The target is Mediator of RNA polymerase II transcription subunit 20 from the Chlorella clade, possibly just one domain of it. Mediator relays signals from transcription factors to the polymerase.

Target sequence: MGVHLLLYWTAADGAARREAYDALSDAILCLGSSSSSRWTAQAAALRRVQAAAADDLPSVRAAGSEVSLHRVSLSDEPDQLFLLSRAARQVLQAGADMQAFLDRLALFKARGSVQLEGVQHAVGDFRISLARAVQAPQQNFLGLAVDLCYQPLDDAALAGPMLQDLAEVLQEAAEAAGGKLRRVAEGTSAFQLPPVFGPRHRAAQHVQLMAQLQEQAG

The site combines a largely hydrophobic helical face, neighbouring strands and an alanine-rich loop. The binder is a helical minibinder of 66 residues.

Starting sequence: MADEEIEFVEFYIEMIQLLKILLKEDGNKEAKDFQKLLRFVRKNYDRLYKSATPEQRKRFEEIKDL

A model of the two together, with the target as the first chain:
């Protein structure tokens, strides 16, 4: 339960990633962190493995070169796997067994992923996660991710102002360290999603985060 | 035992949902692996629908146009 707002940070000229991480961590602690735990997330782009029987079809050949699906997993959504298709504009929320099924199907290969590794803090009614983002398998640093959650409400219109106020506090801390903490763009419009905020919305935010971080690195 | 059947029905529904997504991409319909999955889905639909919980049956109705 809860409404989430996802933000990211990338370095400006002269900014050190350790200084930005420490500034955000200190700001979260000053807000009143009562507990913390490990928090991780992964988003991967999956490309269709081209079948030999389809070599003679130009439309199939062209489609086989594009990203077909995204896969998202979140440590605070345990035993869940999210599969996202921009072409179908859909987000599938599935159980963990789906990964083994995808592996046996052998129609897709991951062409890289963004790994988030960090800490989730409890701050009153909020959960605030701060993580380093790296590009796998090379482990190149991409930036920082911040997930803000207001737990008592599912209504984004009601929770939004509170989340924005929190984001502004953290944005000020990040700017003092020499970078900018930005909101993940409205990637949720790329997919058909339920009207009430939920785990599928989170998955869409993480696909957009992957896109934003990779674009900035690149 | 009943829990095992409920878990299998849940996975089956998720597999159908995945298949609906994948069939919107050109070329997937012709792939041998998709043809096998389509045959499995069609062969087992009625039996698994009868094993489903009321909540799972709602999801079956949402996906039956595969």
């Amino acid at each position: 339960m809860g409404v989430h707002l996802l933000l990211y940070w990338t370095a400006a000229d002269g900014a050190a990633r350790r200084e930005a991480y420490d500034a955000l961590s200190d700001a979260i602690l000053c807000l009143g962190s009562s507990s913390s735990s490990r928090w991780t997330a992964q988003a991967a782009a999956l490309r269709r493995v081209q079948a030999a029987a389809a070599d003679d079809l130009p439309s199939v050949r062209a489609a086989g070169s594009e990203v077909s699906l995204h896969r998202v997993s979140l440590s605070d959504e345990p035993d869940q796997l999210f599969l996202l298709s921009r072409a179908a504009r859909q987000v599938l929320q599935a159980g963990a067994d789906m990964q083994a099924f995808l592996d046996r199907l052998a129609l897709f290969k991951a062409r890289g992923s963004v790994q988030l590794e960090g800490v989730q803090h409890a701050v009153g009614d909020f959960r605030i996660s701060l993580a380093r983002a790296v590009q796998a398998p090379q482990q190149n640093f991409l930036g920082l991710a911040v997930d803000l959650c207001y737990q008592p409400l599912d209504d984004a219109a009601l929770a939004g102002p509170m989340l924005q106020d929190l984001a502004e506090v953290l944005q000020e801390a990040a700017e003092a360290a020499g970078g900018k903490l930005r909101r993940v763009a409205e990637g949720t419009s790329a997919f058909q999603l339920p009207p009430v905020f939920g785990p599928r919305h989170r998955a869409a935010q993480h696909v957009q985060l992957m896109a934003q971080l990779q674009e900035q690195a690149g | 035992m009943a829990d095992e059947e409920i878990e299998f029905v849940e996975f089956y529904i998720e597999m159908i949902q995945l298949l609906k997504i994948l069939l919107k991409e050109d070329g997937n319909k012709e792939a041998k692996d998709f043809q096998k999955l389509l045959r499995f889905v069609r062969k087992n639909y009625d039996r698994l629908y009868k094993s489903a919980t009321p909540e799972q049956r709602k999801r079956f109705e949402e996906i039956k146009d595969l």

Initially, the binder's second helix lies across the site, from Phe11 on the target's helix (Asp97, Met98, Phe101) to Glu25 on its strand residue Ser68. Binder Leu37 reaches the same target helix from the third helix.

All structures and binding outcomes here are computed, not measured, and reflect how a prediction model rates each variant's interface. Each step changes the reference, meaning the best binder so far, and is compared with it.

What does Phe11Met + Glu14Leu + Asp33Glu do to the starting design? The modelled interface deteriorates, and the binder has no reliable placement. Phe11 lay on target Asp97, Met98 and Phe101, while Glu14 rested on target Ala94 and hydrogen-bonded to the backbone of its Gly95. Leucine's side chain cannot make that bond, a plausible cost. Asp33 only grazed the target.

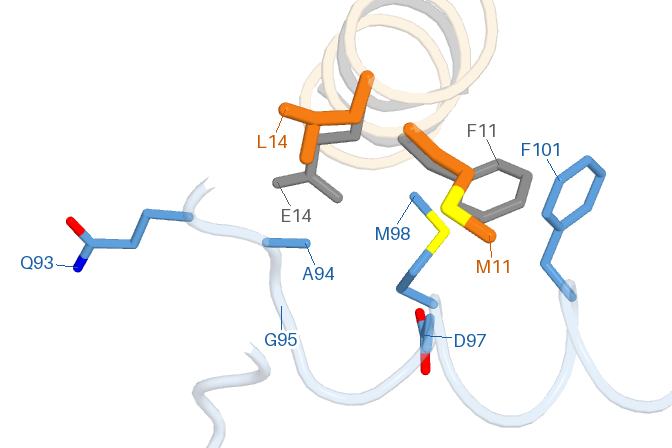
Glu14Leu and Phe11Met near target Ala94, Gly95, Met98 and Phe101, with old side chains gray, new ones orange and target residues blue. Only one of the repeated predictions is pictured each time, with dashes for its possible hydrogen bonds; only those that persist from model to model count as bonds in the text.

How does Glu14Ala + Leu37Gly fare? This variant is less likely to bind, by the model, which cannot position it with confidence. Alanine also gives up the bond to target Gly95. Glycine removes the side chain that covered target Phe101 and Leu105, and it tends to loosen helices.

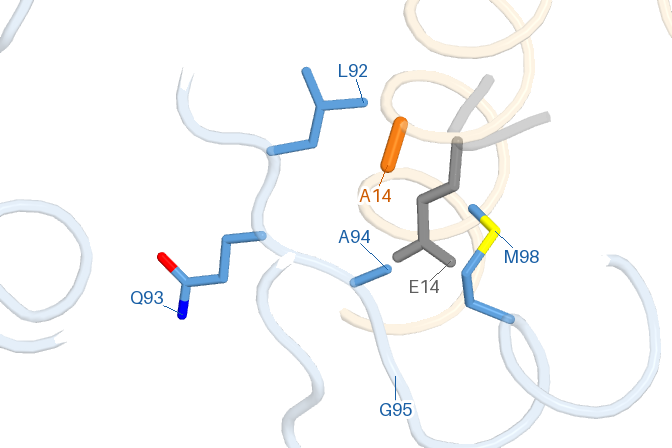
Glu14Ala beside target Ala94, Gly95 and Met98.

What follows from Glu14Leu + Ile21Leu? The modelled interface worsens, leaving the pose uncertain. Ile21 sat against target Gln90, and leucine is the same size with different branching. The missing polar group at binder position 14 is again a suspect, though it is not tested alone.

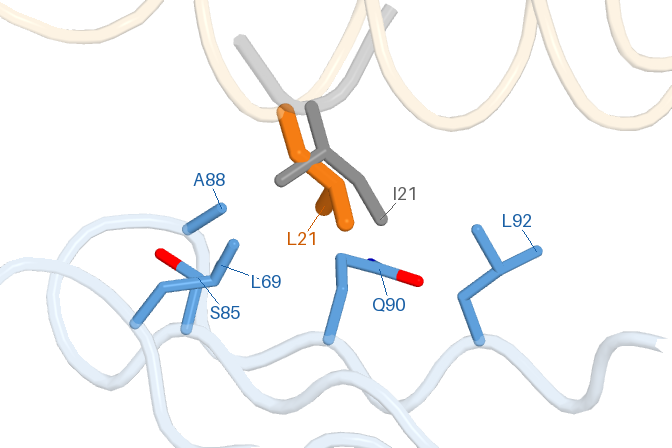
Ile21Leu among target Ser85, Gln90 and Leu92.

And Leu18Tyr + Ile21Val? Binding becomes less likely, by the model, and no dependable pose emerges. Leu18 met target Leu83 in hydrophobic surroundings, where tyrosine's ring and hydroxyl may fit poorly. Valine offers target Gln90 less surface than isoleucine does.

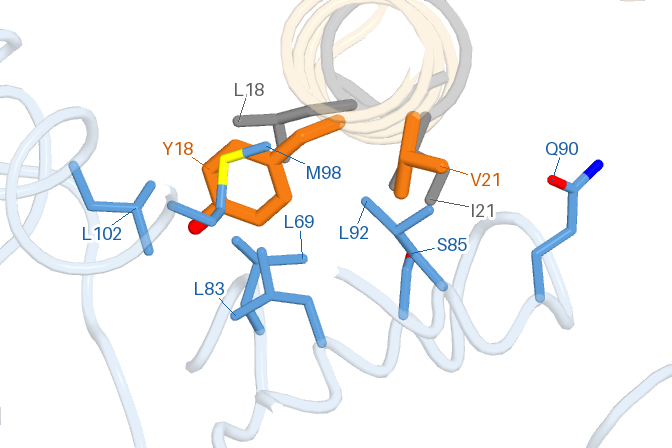
Leu18Tyr and Ile21Val overlaid on the earlier pose, near target Leu83, Gln90 and Leu92.

Where does Glu14Arg + Leu22Val lead? The modelled interface deteriorates, with the binder's position unresolved. Arginine replaces a hydrogen-bond acceptor beside target Gly95 with a long, positive donor. Valine may be too short to reach target Leu69 and Phe108 as Leu22 did.

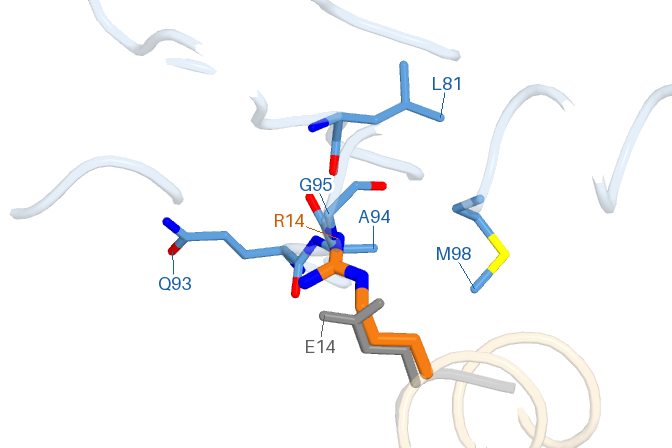
Glu14Arg overlaid on the earlier pose, near target Ala94 and Gly95.

What happens with Gly27Thr + Leu37Phe? The model finds binding less likely and settles on no clear arrangement. Gly27 only brushed target Val60, but its loop may need glycine's flexibility. Alternatively, a ring at binder position 37 may crowd target Phe101 and Leu105.

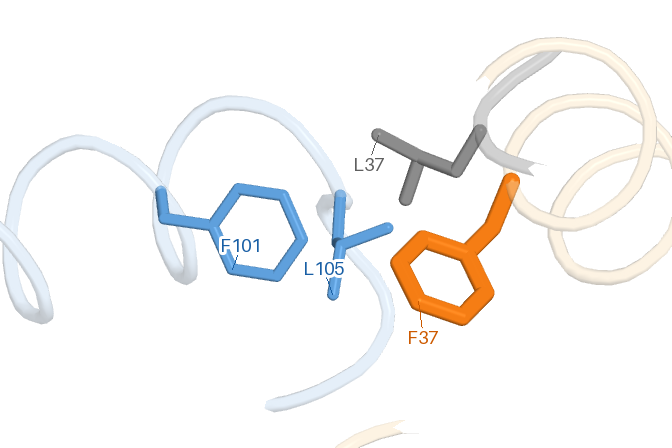
Leu37Phe beside target Phe101 and Leu105.

What about Phe11Arg + Glu14Asp + Leu18Phe? The modelled interface declines, and the placement is unreliable. Arginine could pair with target Asp97, but it also brings charge to the target's oily Met98 and Phe101. Aspartate may fall short of target Gly95, and phenylalanine adds bulk at target Leu83. The starting design remains the reference.

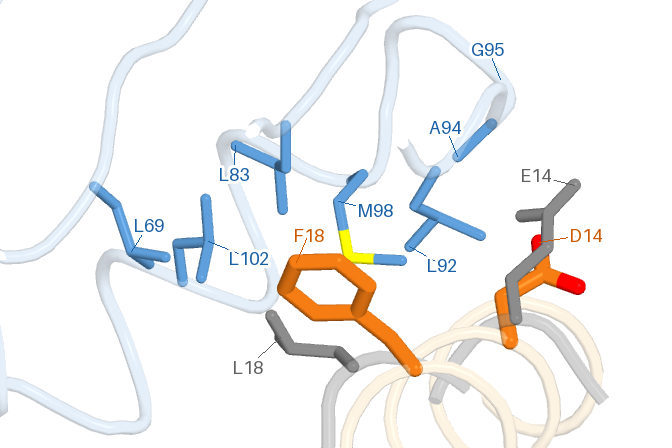
Leu18Phe and Glu14Asp near target Leu83, Ala94 and Gly95.

How does the model respond to Phe11Leu + Lys32Pro? It finds the variant far more likely to bind, and this becomes the reference. Leu11 keeps the contacts with target Asp97, Met98 and Phe101. Pro32 rests on target Ala51, whereas lysine had no lasting partner. Proline is well tolerated at the start of a helix and may steady the binder's third.

The binder also shifts. Its Met15 gains target Met98, its Leu22 trades target Leu69 for Arg48, and its Glu25 adds a hydrogen bond to target Ser85. Binder Asn28 loses its bond to target Arg48, and binder Leu37 leaves target Leu105. Neither change can be credited alone.

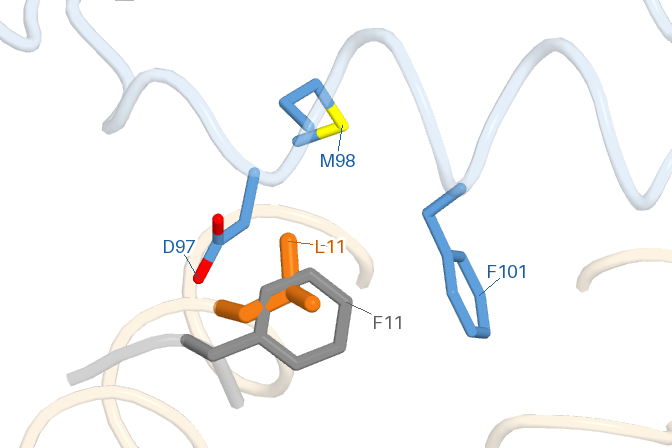
Phe11Leu against target Asp97, Met98 and Phe101.

What comes of Gln17Val + Pro32Asp? The modelled interface deteriorates sharply, and the pose is no longer trustworthy. Gln17 lay along target Leu92, and valine is shorter and less comfortable in a helix. Aspartate puts a charge where proline's ring met target Ala51.

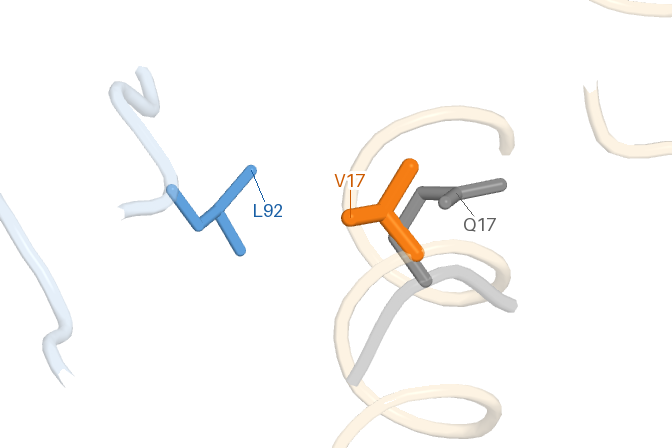
Gln17Val next to target Leu92.

How does Ile21Val + Glu25Asp + Leu37Phe compare? It is far less likely to bind, by the model, with no secure placement. Glu25 hydrogen-bonded to target Ser68 and Ser85, which the shorter aspartate may not reach. Valine trims the side chain facing target Gln90, while phenylalanine enlarges the one now facing target Leu107.

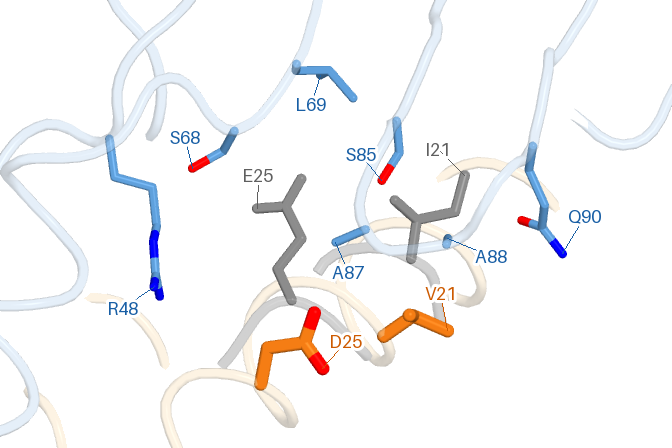
Glu25Asp and Ile21Val near target Ser68, Ser85 and Gln90.

What is the effect of Leu22Met + Ile63Leu? The modelled interface improves, giving a new reference. The changed residues' own contacts do not explain this: Met22 only skims target Arg48 and Phe108, which leucine pressed against, and binder position 63 has no regular target partner either way. The gain may lie nearby, where binder Ala31 now meets target Ala51 and binder Pro32 adds target Gln50 and Ala52.

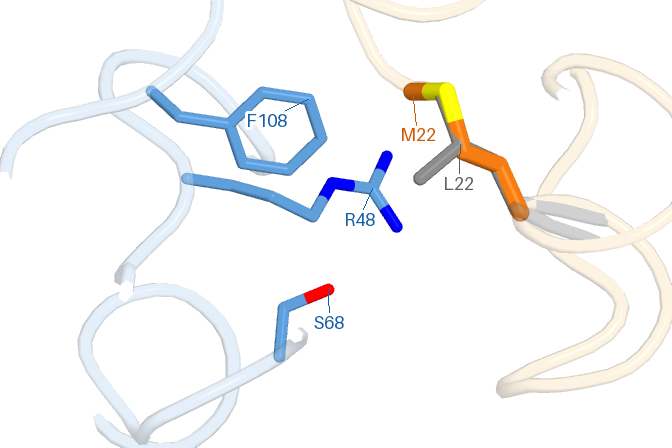
Leu22Met near target Arg48, Ser68 and Phe108.

What does Leu11His + Met15Trp + Phe40Asn bring? Predicted binding becomes much less likely, and the model cannot place the binder firmly. Leu11 touched target Asp97 and Met98, while Met15 and Phe40 both leaned on target Phe101. Histidine and asparagine offer this patch less hydrophobic surface, and tryptophan may be too large.

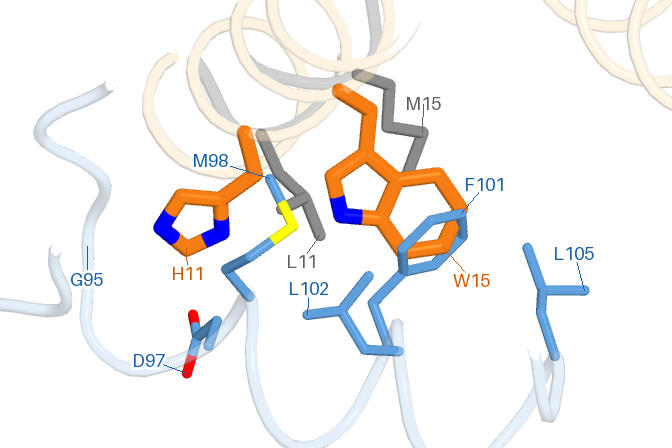
Met15Trp and Leu11His overlaid on the earlier pose, near target Asp97, Met98 and Phe101.

And Glu7Lys + Phe40Glu? The modelled interface deteriorates greatly, leaving no convincing pose. Glu7 sat near the like-charged target Asp97, so lysine might be expected to relieve repulsion. Glutamate replaces the ring that lay on target Phe101. The two effects cannot be separated here.

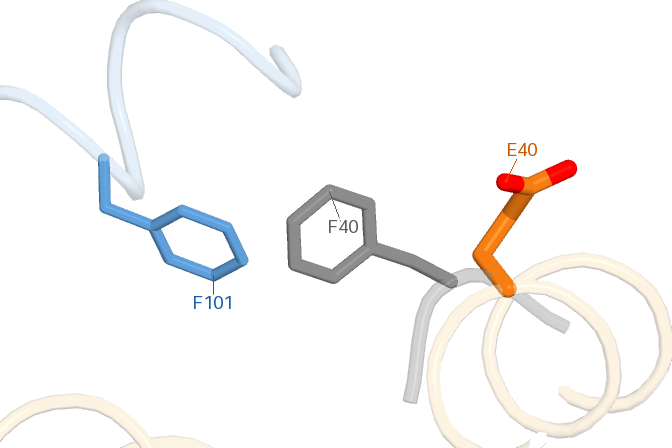
Phe40Glu overlaid on the earlier pose, beside target Phe101.

What results from Glu7Lys + Met22Leu + Asn28Ser? This binder is far less likely to bind, by the model. Lys7 finds no lasting target partner. Leu22 sits on target Phe108, and Ser28 hydrogen-bonds to target Arg48, where asparagine merely grazed target Ala51. However, binder Asp26 loses its salt bridge to that arginine, and binder Glu25 no longer nestles against target Ser85 and Ala87. These losses may outweigh the new contacts.

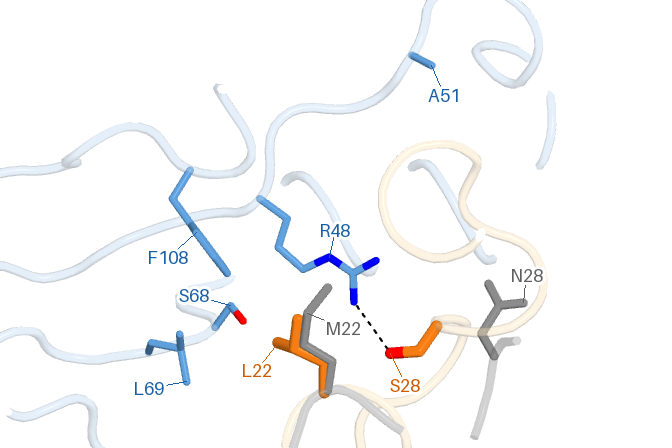
Met22Leu and Asn28Ser near target Arg48, Ala51 and Phe108.

How does Met15His + Lys36Glu turn out? The modelled interface is much poorer, and the binder's location is in doubt. Histidine puts a polar ring against target Phe101. Lys36 lay on target Leu105 and hydrogen-bonded to its backbone, probably as a donor to the carbonyl, a role glutamate's side chain cannot fill.

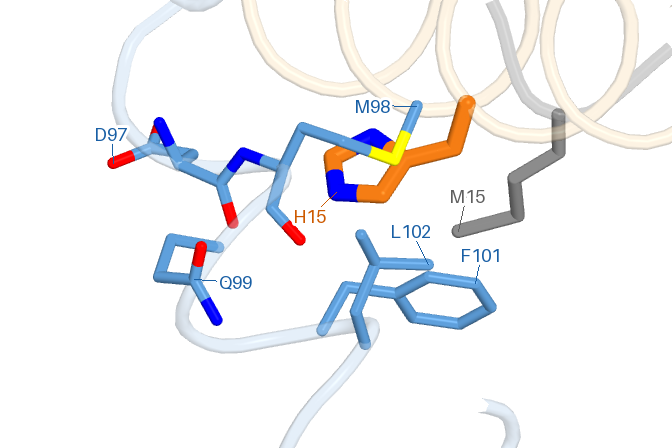
Met15His overlaid on the earlier pose, near target Met98, Phe101 and Leu102.

What does the model make of Leu18Ile + Phe40His? It rates binding as far less likely and offers no firm pose. Leu18 lightly touched target Leu69, Leu83, Leu92, Leu102 and Phe108, a hollow that isoleucine's branching may suit less well. Histidine gives target Phe101 a smaller, more polar partner.

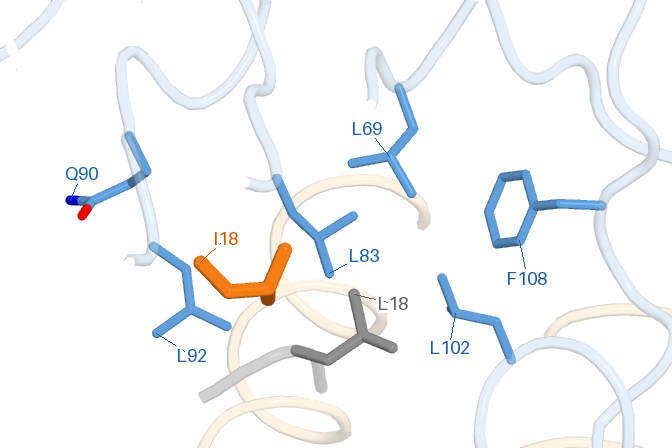
Leu18Ile among target Leu69, Leu83, Leu92, Leu102 and Phe108.

What happens with Glu4Gln + Met15Ala + Phe40Glu? The modelled interface improves, and the variant becomes the reference. Binder position 4 has no consistent target contact before or after. Ala15 still touches target Phe101. Glu40 does too, while also lying on target Leu105 and forming a salt bridge with target Arg104. Binder Tyr12 gains target Phe101, and binder Leu18 settles onto target Leu83.

Phe40Glu fared badly alongside Glu7Lys, with Met15 still present, so context matters. The small alanine may let the helices sit closer, or Lys7 may have been the earlier obstacle.

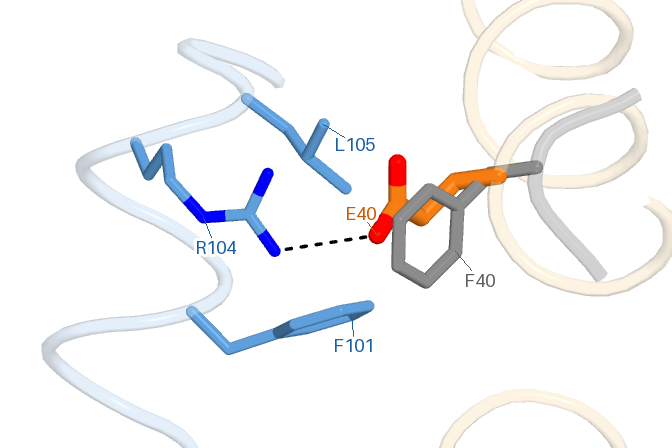
Phe40Glu with target Phe101, Arg104 and Leu105.

This design is the best overall, with a confidently predicted interface and, by the model, a far better chance of binding than the start. It carries Glu4Gln + Phe11Leu + Met15Ala + Leu22Met + Lys32Pro + Phe40Glu + Ile63Leu.

Final sequence: MADQEIEFVELYIEAIQLLKIMLKEDGNKEAPDFQKLLREVRKNYDRLYKSATPEQRKRFEELKDL

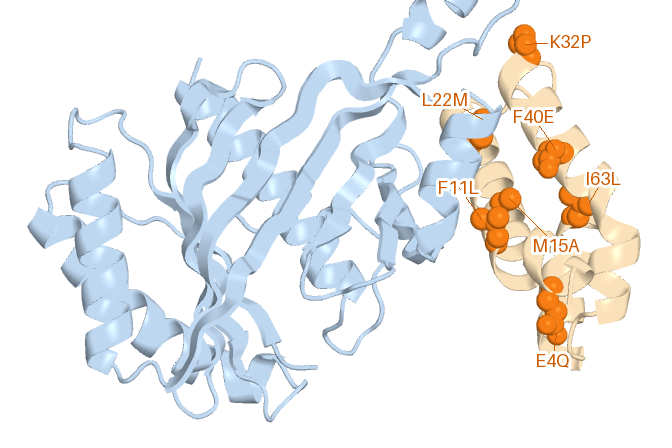
The final complex, with the target pale blue, the binder pale orange and side chains that differ from the start as orange spheres.

The predictions favor covering the target's helical face around Phe101 with binder Leu11, Tyr12, a small Ala15 and Leu37. Along the strands, they favor binder Gln17, Leu18 and Ile21 against target Leu92, Leu83 and Gln90. At the target's Gln50 to Ala53 loop, they favor compact, nonpolar Ala31 and Pro32 on the binder.

Around this core, the predictions favor polar side chains with the right reach. Binder Glu14 and Lys36 bond to the target backbone at Gly95 and Leu105, and binder Glu25 bonds to target Ser68 and Ser85. Binder Asp26 and Asp33 pair with target Arg48, and binder Glu40 with target Arg104.

Since every change is tested in company, the warnings are tentative. The predictions weigh against replacing binder Glu14, shortening Ile21 or Glu25, reversing the charge of Glu7 or Lys36, and introducing aromatic rings at binder positions 15, 18 or 37.